# Reading a Nanobody Interface on an Arthrobacter YlxR Family Protein

The target is a YlxR family protein from Arthrobacter, possibly one domain of it: MRTCVGCRKRDDQAVLLRLVRDNPDGSNAVVIDDRRRLSGRGAWLHPTPACLEQALKRGAFNRAFRGQVDSREVEDRLHTLKEASLRSHPKETVPPESGSEN

The binder is a nanobody, numbered sequentially along the chain shown, and its starting sequence was: DVQLQESGGGLVQAGGSLRLSCAASGSISRFYMMGWWRQAPGKEREFVARILNGGNTLLADSVKGRFTISIDSAENTLALQMNRLKPEDTAVYYCFAYYDGRYWGQGTQVTVSS

This is the structural model for those sequences.
Amino acid sequence: MRTCVGCRKRDDQAVLLRLVRDNPDGSNAVVIDDRRRLSGRGAWLHPTPACLEQALKRGAFNRAFRGQVDSREVEDRLHTLKEASLRSHPKETVPPESGSEN
Amino acid sequence: DVQLQESGGGLVQAGGSLRLSCAASGSISRFYMMGWWRQAPGKEREFVARILNGGNTLLADSVKGRFTISIDSAENTLALQMNRLKPEDTAVYYCFAYYDGRYWGQGTQVTVSS
């Protein structure tokens, strides 16, 4: 069980993204540890746009990694998910939470 | 409402292969994540594999190199290819989807005989 830095709720780490600070060339990038192999301090985030937005609003990545960090990789990953979700629903006559086919 | 239905389970000898499928109601492209969990008799449900929308995968250490998770967009299904099966892989396998909530299938039995 780990705590999501966005919504602050505990969850099974299998459903969370593990984020690590990666700076091999002085970069302050936060990267997604997809294979759970990177060493170092980890932060955990639900793979949803809502939890990302909460984390950004609260400066959660800067707090978790103790400094200003570049979260663009995480934002790009979750923007792709948000874009796919919107494509499924843009003309829907059903609520987004119930599916989106016509 | 999300409905998930597994298929492809059965009895197989150790060293054999099985391919599980999970059909979903509605487009699976809406899910943030899909995956497989399993439960052996007398044990808690345990993680096997998951795939994010976008294709990134994670497998449990116990199945790495033997199992492959994938999505077939044309068939709107999630798949789990299971190779070099061991008796320890015997369990009910559950399809999982994460969207506005968490959705589970009914499960499909996989039995690996020695």
């Amino acid at each position: 069980m780990r705590t999501c830095v966005g919504c602050r709720k505990r969850d099974d780490q299998a459903v969370l993204l593990r984020l690590v600070r990666d700076n091999p060339d002085g970069s302050n990038a936060v990267v997604i540890d997809d294979r759970r192999r990177l060493s170092g301090r980890g932060a955990w985030l639900h793979p949803t746009p809502a939890c990302l937005e909460q984390a950004l609003k609260r400066g959660a990545f800067n707090r978790a990694f103790r400094g200003q960090v570049d979260s663009r990789e995480v934002e790009d990953r979750l923007h792709t998910l948000k874009e796919a979700s919107l494509r499924s629903h843009p003309k829907e006559t059903v609520p987004p939470e119930s599916g989106s086919e016509n | 409402d999300v409905q998930l239905q597994e298929s492809g389970g059965g009895l197989v000898q150790a060293g054999g292969s099985l391919r599980l499928s999970c059909a979903a109601s509605g487009s699976i492209s809406r899910f943030y994540m899909m995956g497989w969990w399993r439960q052996a008799p007398g044990k808690e449900r345990e993680f096997v594999a998951r795939i994010l929308n976008g294709g990134n995968t994670l497998l449990a250490d116990s199945v790495k190199g033997r199992f492959t998770i994938s999505i077939d967009s044309a068939e709107n299904t999630l798949a789990l290819q299971m190779n070099r099966l061991k008796p320890e892989d015997t369990a009910v396998y559950y399809c999982f989807a994460y969207y506005d909530g968490r959705y589970w299938g009914q499960g499909t039995q996989v039995t690996v005989s020695s």

The structures described here are computed, and every verdict on binding is a prediction drawn from the modelled interface, not a measurement.

The target offers a mixed surface. Its greasy part includes A14, V15 and L17, with L81 on a nearby helix and P47 in a loop beside H46 and T48. Around this lie acids (D11, D12 and D34) and bases (R35, R36 and R77).

In the starting model, the binder's framework residues W37 and F47 covered A14, with W37 also reaching V15. M33, F96 and Y98 lay against V15 too, and Y98 extended to H46 and P47. Y32 sat over T48, P49 and L81. In CDR2, L52 rested on L17, N53 on L81 and L58 on R35 and R36, while N56 hydrogen-bonded to D34. R50 sat near R36, a like charge. In CDR3, R102 formed a salt bridge with D11.

Each round below tested one or more substitutions on the parent sequence, meaning the best design so far.

## 1. S29→D and R50→V

With S29→D and R50→V made together, binding to the target was predicted to be poorer, so the parent sequence stayed as it was. S29, in CDR1, had only grazed the target's S88. R50, in CDR2, had sat close to the target's R36. Valine removes that like charge, which might have been expected to help, yet the prediction went the other way. The model gave no reliable placement for either new side chain, so the contacts do not explain the result.

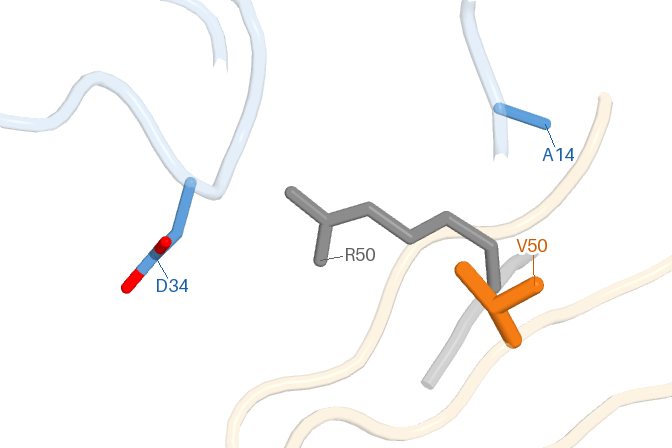
R50→V in close-up near the target's A14 and D34, with the old side chain in gray, the new one in orange and the target's residues in blue. The close-ups each come from a single predicted structure, whose polar contacts are dashed; some don't hold up in repeat predictions, and the text doesn't count them.

## 2. S29→G and N56→D

With S29→G and N56→D in place, the binder was predicted to match the parent sequence, which was kept. G29 gained a hydrogen bond from its own backbone to the target's S88. In CDR2, N56 had hydrogen-bonded to D34. D56 still lay against D34, now as a like charge, but it also formed a salt bridge with R77. A plausible reading is that the new attraction to R77 offset the repulsion from D34.

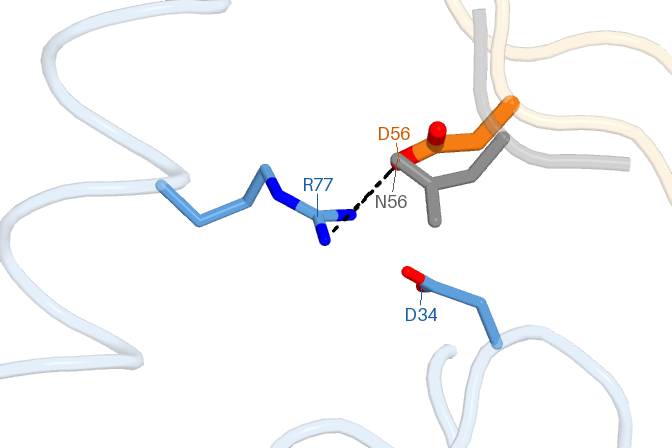
N56→D in close-up, with the target's D34 and R77.

## 3. Y99→R and R102→Q

The variant carrying Y99→R and R102→Q was predicted to be a weaker binder than the parent sequence, and it was not carried forward. Both positions are in CDR3. Y99 had touched S85, H89 and P96 only lightly, while R102 had held a salt bridge with D11. Glutamine has no charge, so it cannot keep that salt bridge, and this may have contributed. The new contacts could not be read with confidence, and the two substitutions were not tested apart.

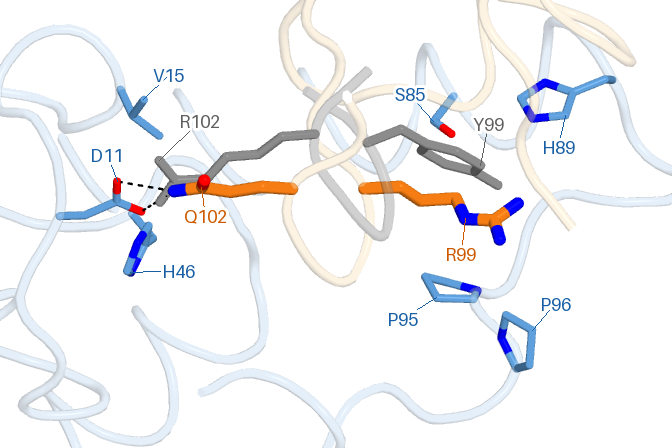
Y99→R and R102→Q in close-up, with target residues including D11, V15, S85 and H89.

## 4. R30→S and Y98→F

With R30→S and Y98→F introduced, the predicted affinity of the binder for the target rose, and this design became the new parent sequence. R30, in CDR1, had only brushed S88 and H89, and S30 was just as lightly placed near S85. In CDR3, F98 kept its contact with H46 and P47, added T48 and gave up V15. The pose shifted as well: L52 left L17, while the side chain of R50 gained a hydrogen bond to the backbone of A14. That new bond may have helped, but the round does not separate its effect from the rest.

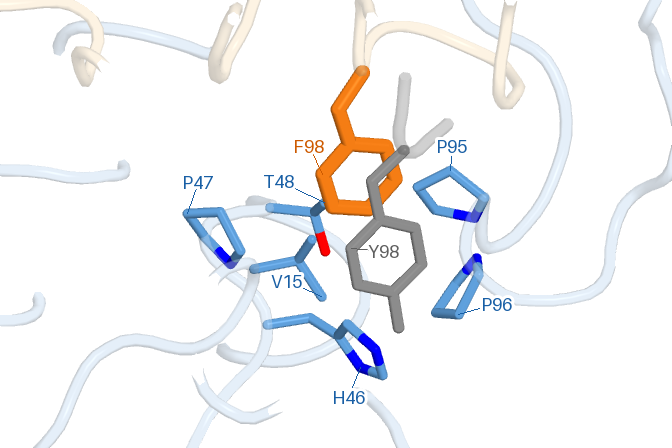
Y98→F in close-up, with target residues including V15, H46, P47 and T48.

## 5. Y32→S and D100→L

With Y32→S and D100→L made together, binding was predicted to be poorer, and the parent sequence was retained. Y32, in CDR1, had covered P47, T48, P49 and L81. S32 reached only P47 and L81, as expected of a much smaller side chain with no ring. D100, in CDR3, had barely met P95, and L100 found no steady partner. The pose moved too, bringing L52 against D34 but costing R50 its bond to the backbone of A14. The loss of the tyrosine's broad surface is a likely part of the cause, though not an isolated one.

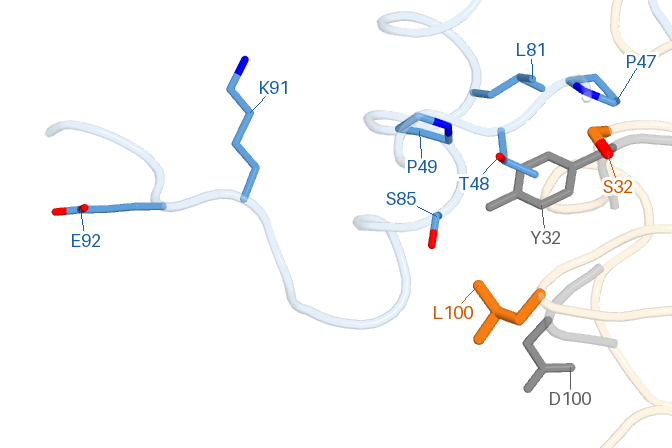
Y32→S and D100→L in close-up, with target residues including P47, T48, P49 and L81.

## 6. F98→V and Y103→V

With F98→V and Y103→V in place, the binder was predicted to underperform the parent sequence, which remained unchanged. In CDR3, F98 had rested on H46, P47 and T48, whereas V98 only skimmed T48. Position 103 had no steady target contact before or after. Valine is smaller than phenylalanine and lacks its flat ring, so it probably covered this loop less well. The shifted pose also lost R50's bond to the backbone of A14 and moved W37 from V15 toward D12.

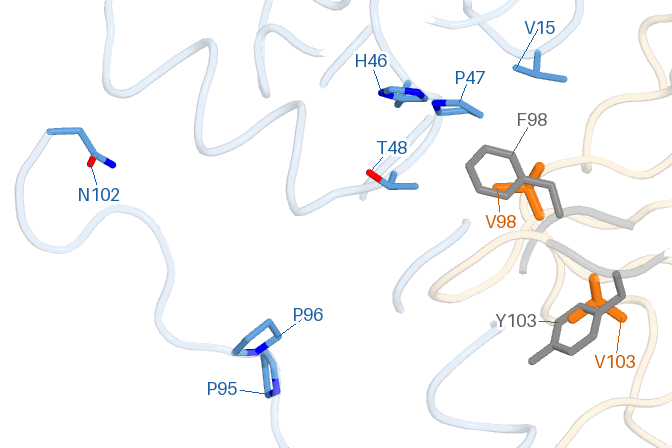
F98→V and Y103→V in close-up, with target residues including V15, H46, P47 and T48.

## 7. Y99→S and R102→L

The variant with Y99→S and R102→L was predicted to be a much weaker binder than the parent sequence, so the parent stood. R102 had paired with D11 through a salt bridge, and L102 had no steady contact with the target. S99 made only light contacts, with P47, T48, P49 and S85. Y32, W37 and L52 each picked up a contact in the new pose, on L78, D12 and D34 respectively, but these did not rescue the prediction. An uncharged, greasy leucine offers D11 nothing polar, which may account for some of the loss.

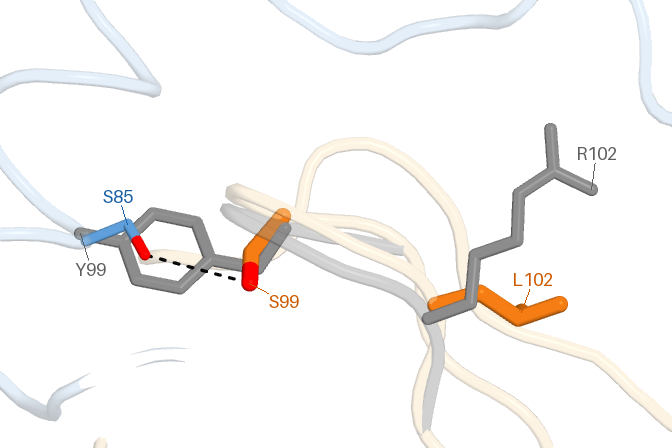
Y99→S and R102→L in close-up by the target's S85, with the old binder laid onto the new pose.

## 8. S30→Y and R102→Y

With S30→Y and R102→Y introduced, the predicted affinity fell, and the parent sequence was kept. Y102 replaced the salt bridge to D11 with a hydrogen bond, and its ring lay against D11 and V15. Y30 touched only A84 and R87, and lightly. Elsewhere the gains and losses were mixed: M33 reached P47 and L58 reached A14, but W37 left V15 and F98 left P47. The bulkier side chains may have disturbed contacts that were already working, though the round cannot say which one did so.

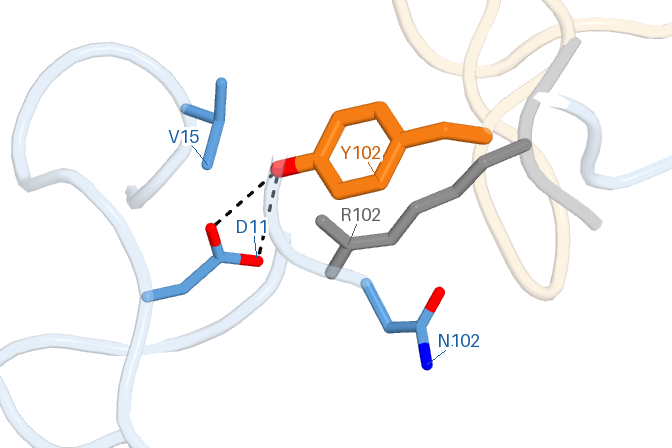
R102→Y in close-up with the target's D11, V15 and N102, the old binder laid onto the new pose.

## 9. L52→P and R102→D

With L52→P and R102→D made together, binding was predicted to be much poorer, and the parent sequence did not change. L52, in CDR2, had made light contact with L17, D34 and R77. R102 had been salt-bridged to D11. Aspartate reverses the charge at position 102, so repulsion from D11 is a reasonable suspect. The model did not place either new residue reliably, so proline's share remains unknown.

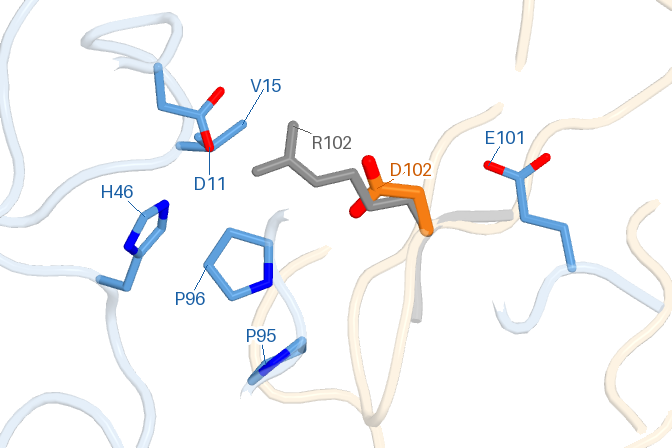
R102→D in close-up with target residues including D11, V15 and E101, the variant laid onto the earlier design's pose.

## 10. L52→S and L58→E

With L52→S and L58→E in place, the binder was predicted to fall far short of the parent sequence, which was retained. Both positions are in CDR2. L52 had lightly touched L17, D34 and R77, and L58 had rested on R36. An acid near R36 could in principle attract it, so charge does not explain this outcome. Both substitutions removed greasy surface, which may matter more, but no dependable contacts were available to confirm it.

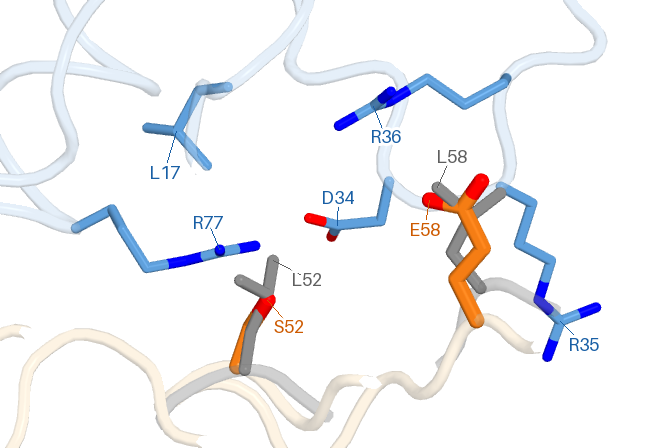
L52→S and L58→E in close-up, with the target's L17, D34, R35, R36 and R77.

## 11. Y99→F and R102→S

The variant with Y99→F and R102→S was predicted to be a much weaker binder than the parent sequence, and it was set aside. Y99 had only grazed S85, and phenylalanine differs from it by a single hydroxyl. R102 had held the salt bridge with D11, which a short, uncharged serine cannot replace. That makes position 102 the likelier source of the loss, although the new contacts were too uncertain to prove it.

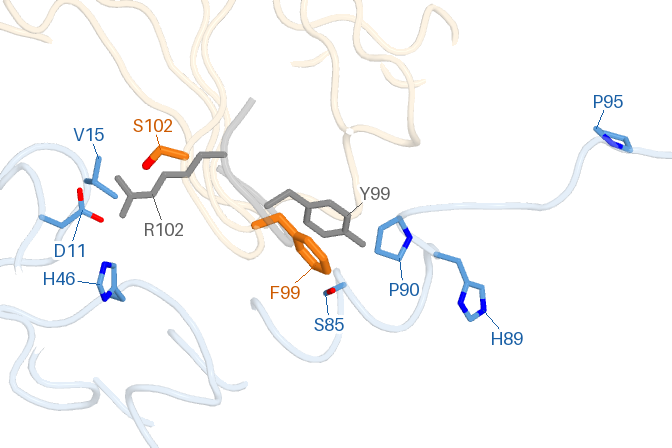
Y99→F and R102→S in close-up, with target residues including D11, V15, S85 and H89.

## 12. F98→I and R102→W

With F98→I and R102→W introduced, the predicted affinity fell sharply, so the parent sequence stayed in place. F98 had covered H46, P47 and T48, and R102 had paired with D11. Isoleucine is greasy but has no aromatic ring, and tryptophan is aromatic but has no positive charge. Each position therefore lost a feature it had been using, which may explain the drop. Neither new side chain was placed with confidence.

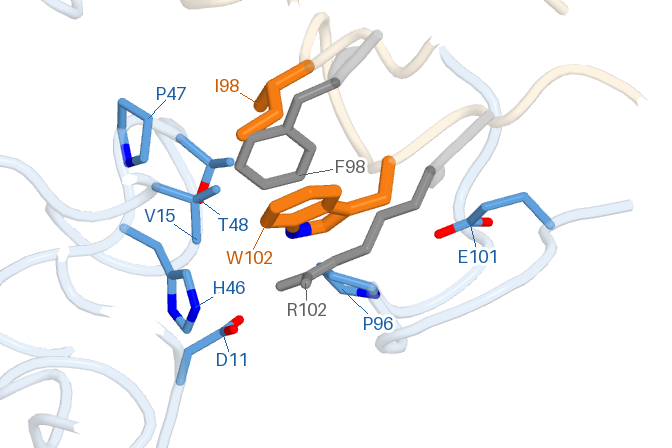
F98→I and R102→W in close-up, with target residues including D11, H46, P47 and T48.

## 13. S30→N, L58→H and Y99→N

With S30→N, L58→H and Y99→N made together, binding was predicted to be much poorer, and the parent sequence was kept. N30 merely brushed L86, and N99 did the same with T48. The clearest change was in CDR2, where L58 had rested on R36 but H58 made only faint contact with D34 and R35. Losing leucine's greasy contact may have hurt, but the pose also shifted and three substitutions were involved.

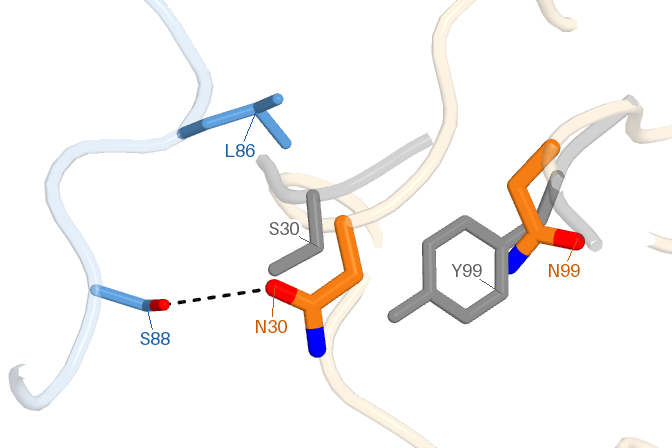
S30→N and Y99→N in close-up with the target's L86 and S88, the old binder laid onto the new pose.

## 14. G54→N and F98→Y

With G54→N and F98→Y in place, the binder was predicted to outperform the parent sequence, and it became the new parent. In CDR2, G54 had made no steady contact, while N54 hydrogen-bonded to D34. In CDR3, Y98 kept H46, P47 and T48 and also lay against V15. The shifted pose brought L52 onto D34 and gave N56 a hydrogen bond to R35. Asparagine adds a polar side chain where glycine has none, which suits an acid such as D34. How much each substitution contributed is not known.

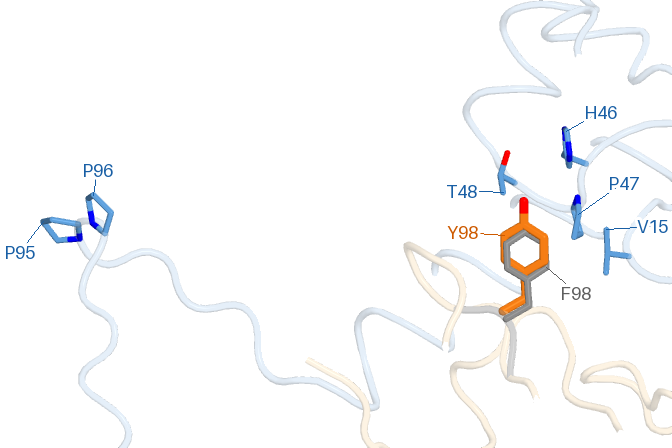
F98→Y in close-up, with target residues including V15, H46, P47 and T48.

## 15. L52→F, D100→V and R102→Q

The variant with L52→F, D100→V and R102→Q was predicted to be a stronger binder than the parent sequence, and it was carried forward as the new parent. L52 had rested on D34 alone, whereas F52 covered L17, D34 and P47. Position 100 had no steady contact before or after. Q102 gave up the salt bridge with D11 and a hydrogen bond to H46, but kept a hydrogen bond to D11. The larger aromatic surface at position 52 may have outweighed the lost charge pairing, though the three changes were never separated.

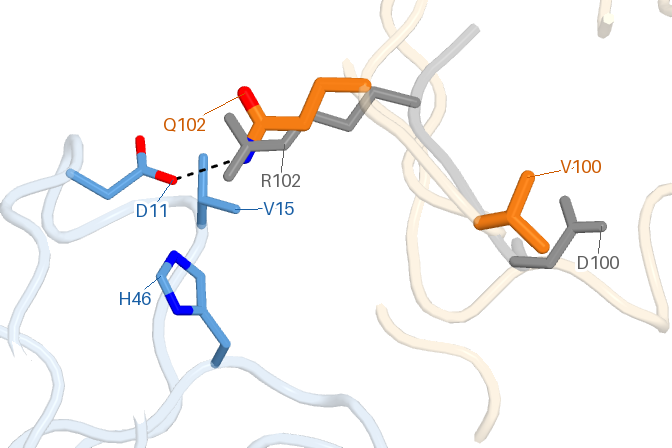
D100→V and R102→Q in close-up, with the target's D11, V15 and H46.

## 16. F31→Y and R50→D

With F31→Y and R50→D introduced, the predicted affinity fell sharply, and the parent sequence was unchanged. F31, in CDR1, had no steady contact with the target. R50 had been hydrogen-bonding through its side chain to the backbone of A14 and D34, despite the like charge of nearby R36. Aspartate is shorter and negative, so it may lose those bonds and be repelled by the acidic D34. The new side chains were not placed reliably, so this remains an inference.

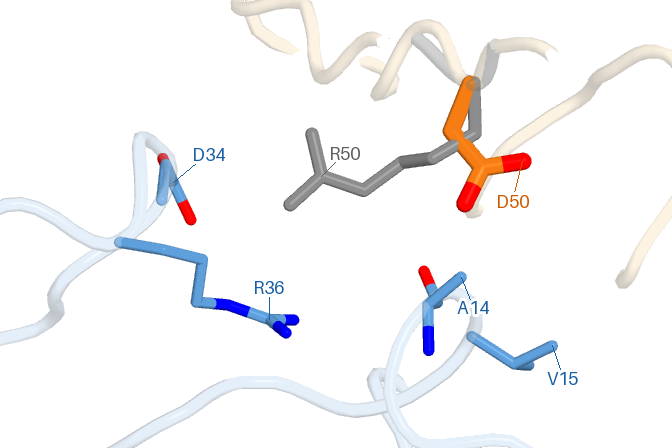
R50→D in close-up with the target's A14, V15, D34 and R36, the variant laid onto the earlier design's pose.

## 17. Y32→M, N53→T and F96→Y

With Y32→M, N53→T and F96→Y made together, binding was predicted to be much poorer, and the parent sequence stood. Y32 had covered P47, T48 and P49, while M32 met P47 and L81. N53 had rested on L81, and T53 lost steady contact. Y96 still lay against V15, as F96 had. W37 also lost its hydrogen bond to D12 and its contact with A14. Methionine has no aromatic ring to spread over the loop, which may be part of the reason, but no single substitution can be blamed.

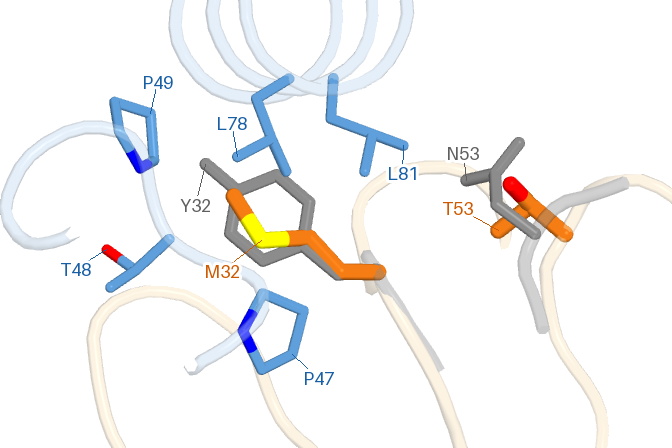
Y32→M and N53→T in close-up with target residues including P47, T48, P49 and L81, the old binder laid onto the new pose.

## The best design

The best design overall was the one from round 15, predicted to bind far better than the starting sequence: DVQLQESGGGLVQAGGSLRLSCAASGSISSFYMMGWWRQAPGKEREFVARIFNNGNTLLADSVKGRFTISIDSAENTLALQMNRLKPEDTAVYYCFAYYVGQYWGQGTQVTVSS

It differs from the start by R30→S, L52→F, G54→N, D100→V and R102→Q. Position 98 went from tyrosine to phenylalanine and back again.

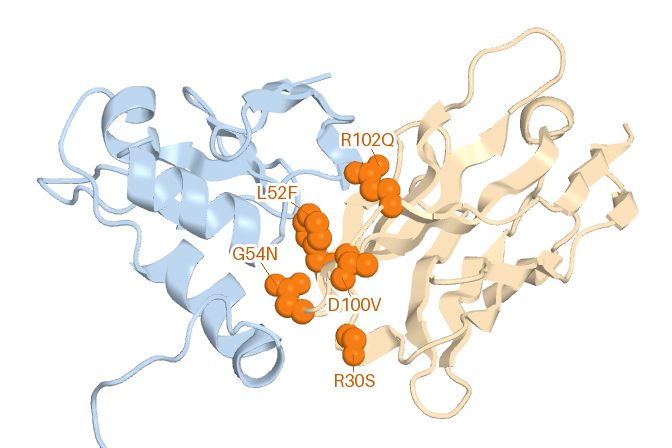
The whole final complex, with the target in pale blue, the binder in pale orange and the side chains that differ from the start as orange spheres.

## What this target wants from a binder

The predictions favor aromatic side chains over the target's greasy patch and the H46-P47-T48 loop. Position 98 accepted either tyrosine or phenylalanine in improved designs, while valine and isoleucine appeared only in weaker ones. Tyrosine at 32 looks worth keeping, since serine and methionine both came with losses. At 52, phenylalanine arrived with a gain, and proline and serine with large drops. W37, F47 and F96 complete this surface. Of these, only F96 was tested, and not alone.

Around that core, polar groups should match their partners. Asparagine suits positions 54 and 56, facing D34, although aspartate at 56 was predicted to do about as well when paired with S29→G. Arginine at 50 appears valuable for its bonds to the target's backbone, as both replacements came with poorer predictions. Leucine at 58 seems preferable to glutamate or histidine beside R35 and R36.

Position 102 needs something that can engage D11. Arginine did so with a salt bridge, and glutamine with a hydrogen bond in the best design, though glutamine had also been part of a weaker one. Aspartate, leucine, serine, tryptophan and tyrosine all came with losses, so a hydrogen bond alone may not be enough. Tyrosine at 99 is best left alone: its contacts are slight, yet every change there accompanied a poorer prediction.

Most of these substitutions were tested in company, so these are preferences to test one at a time, not settled rules.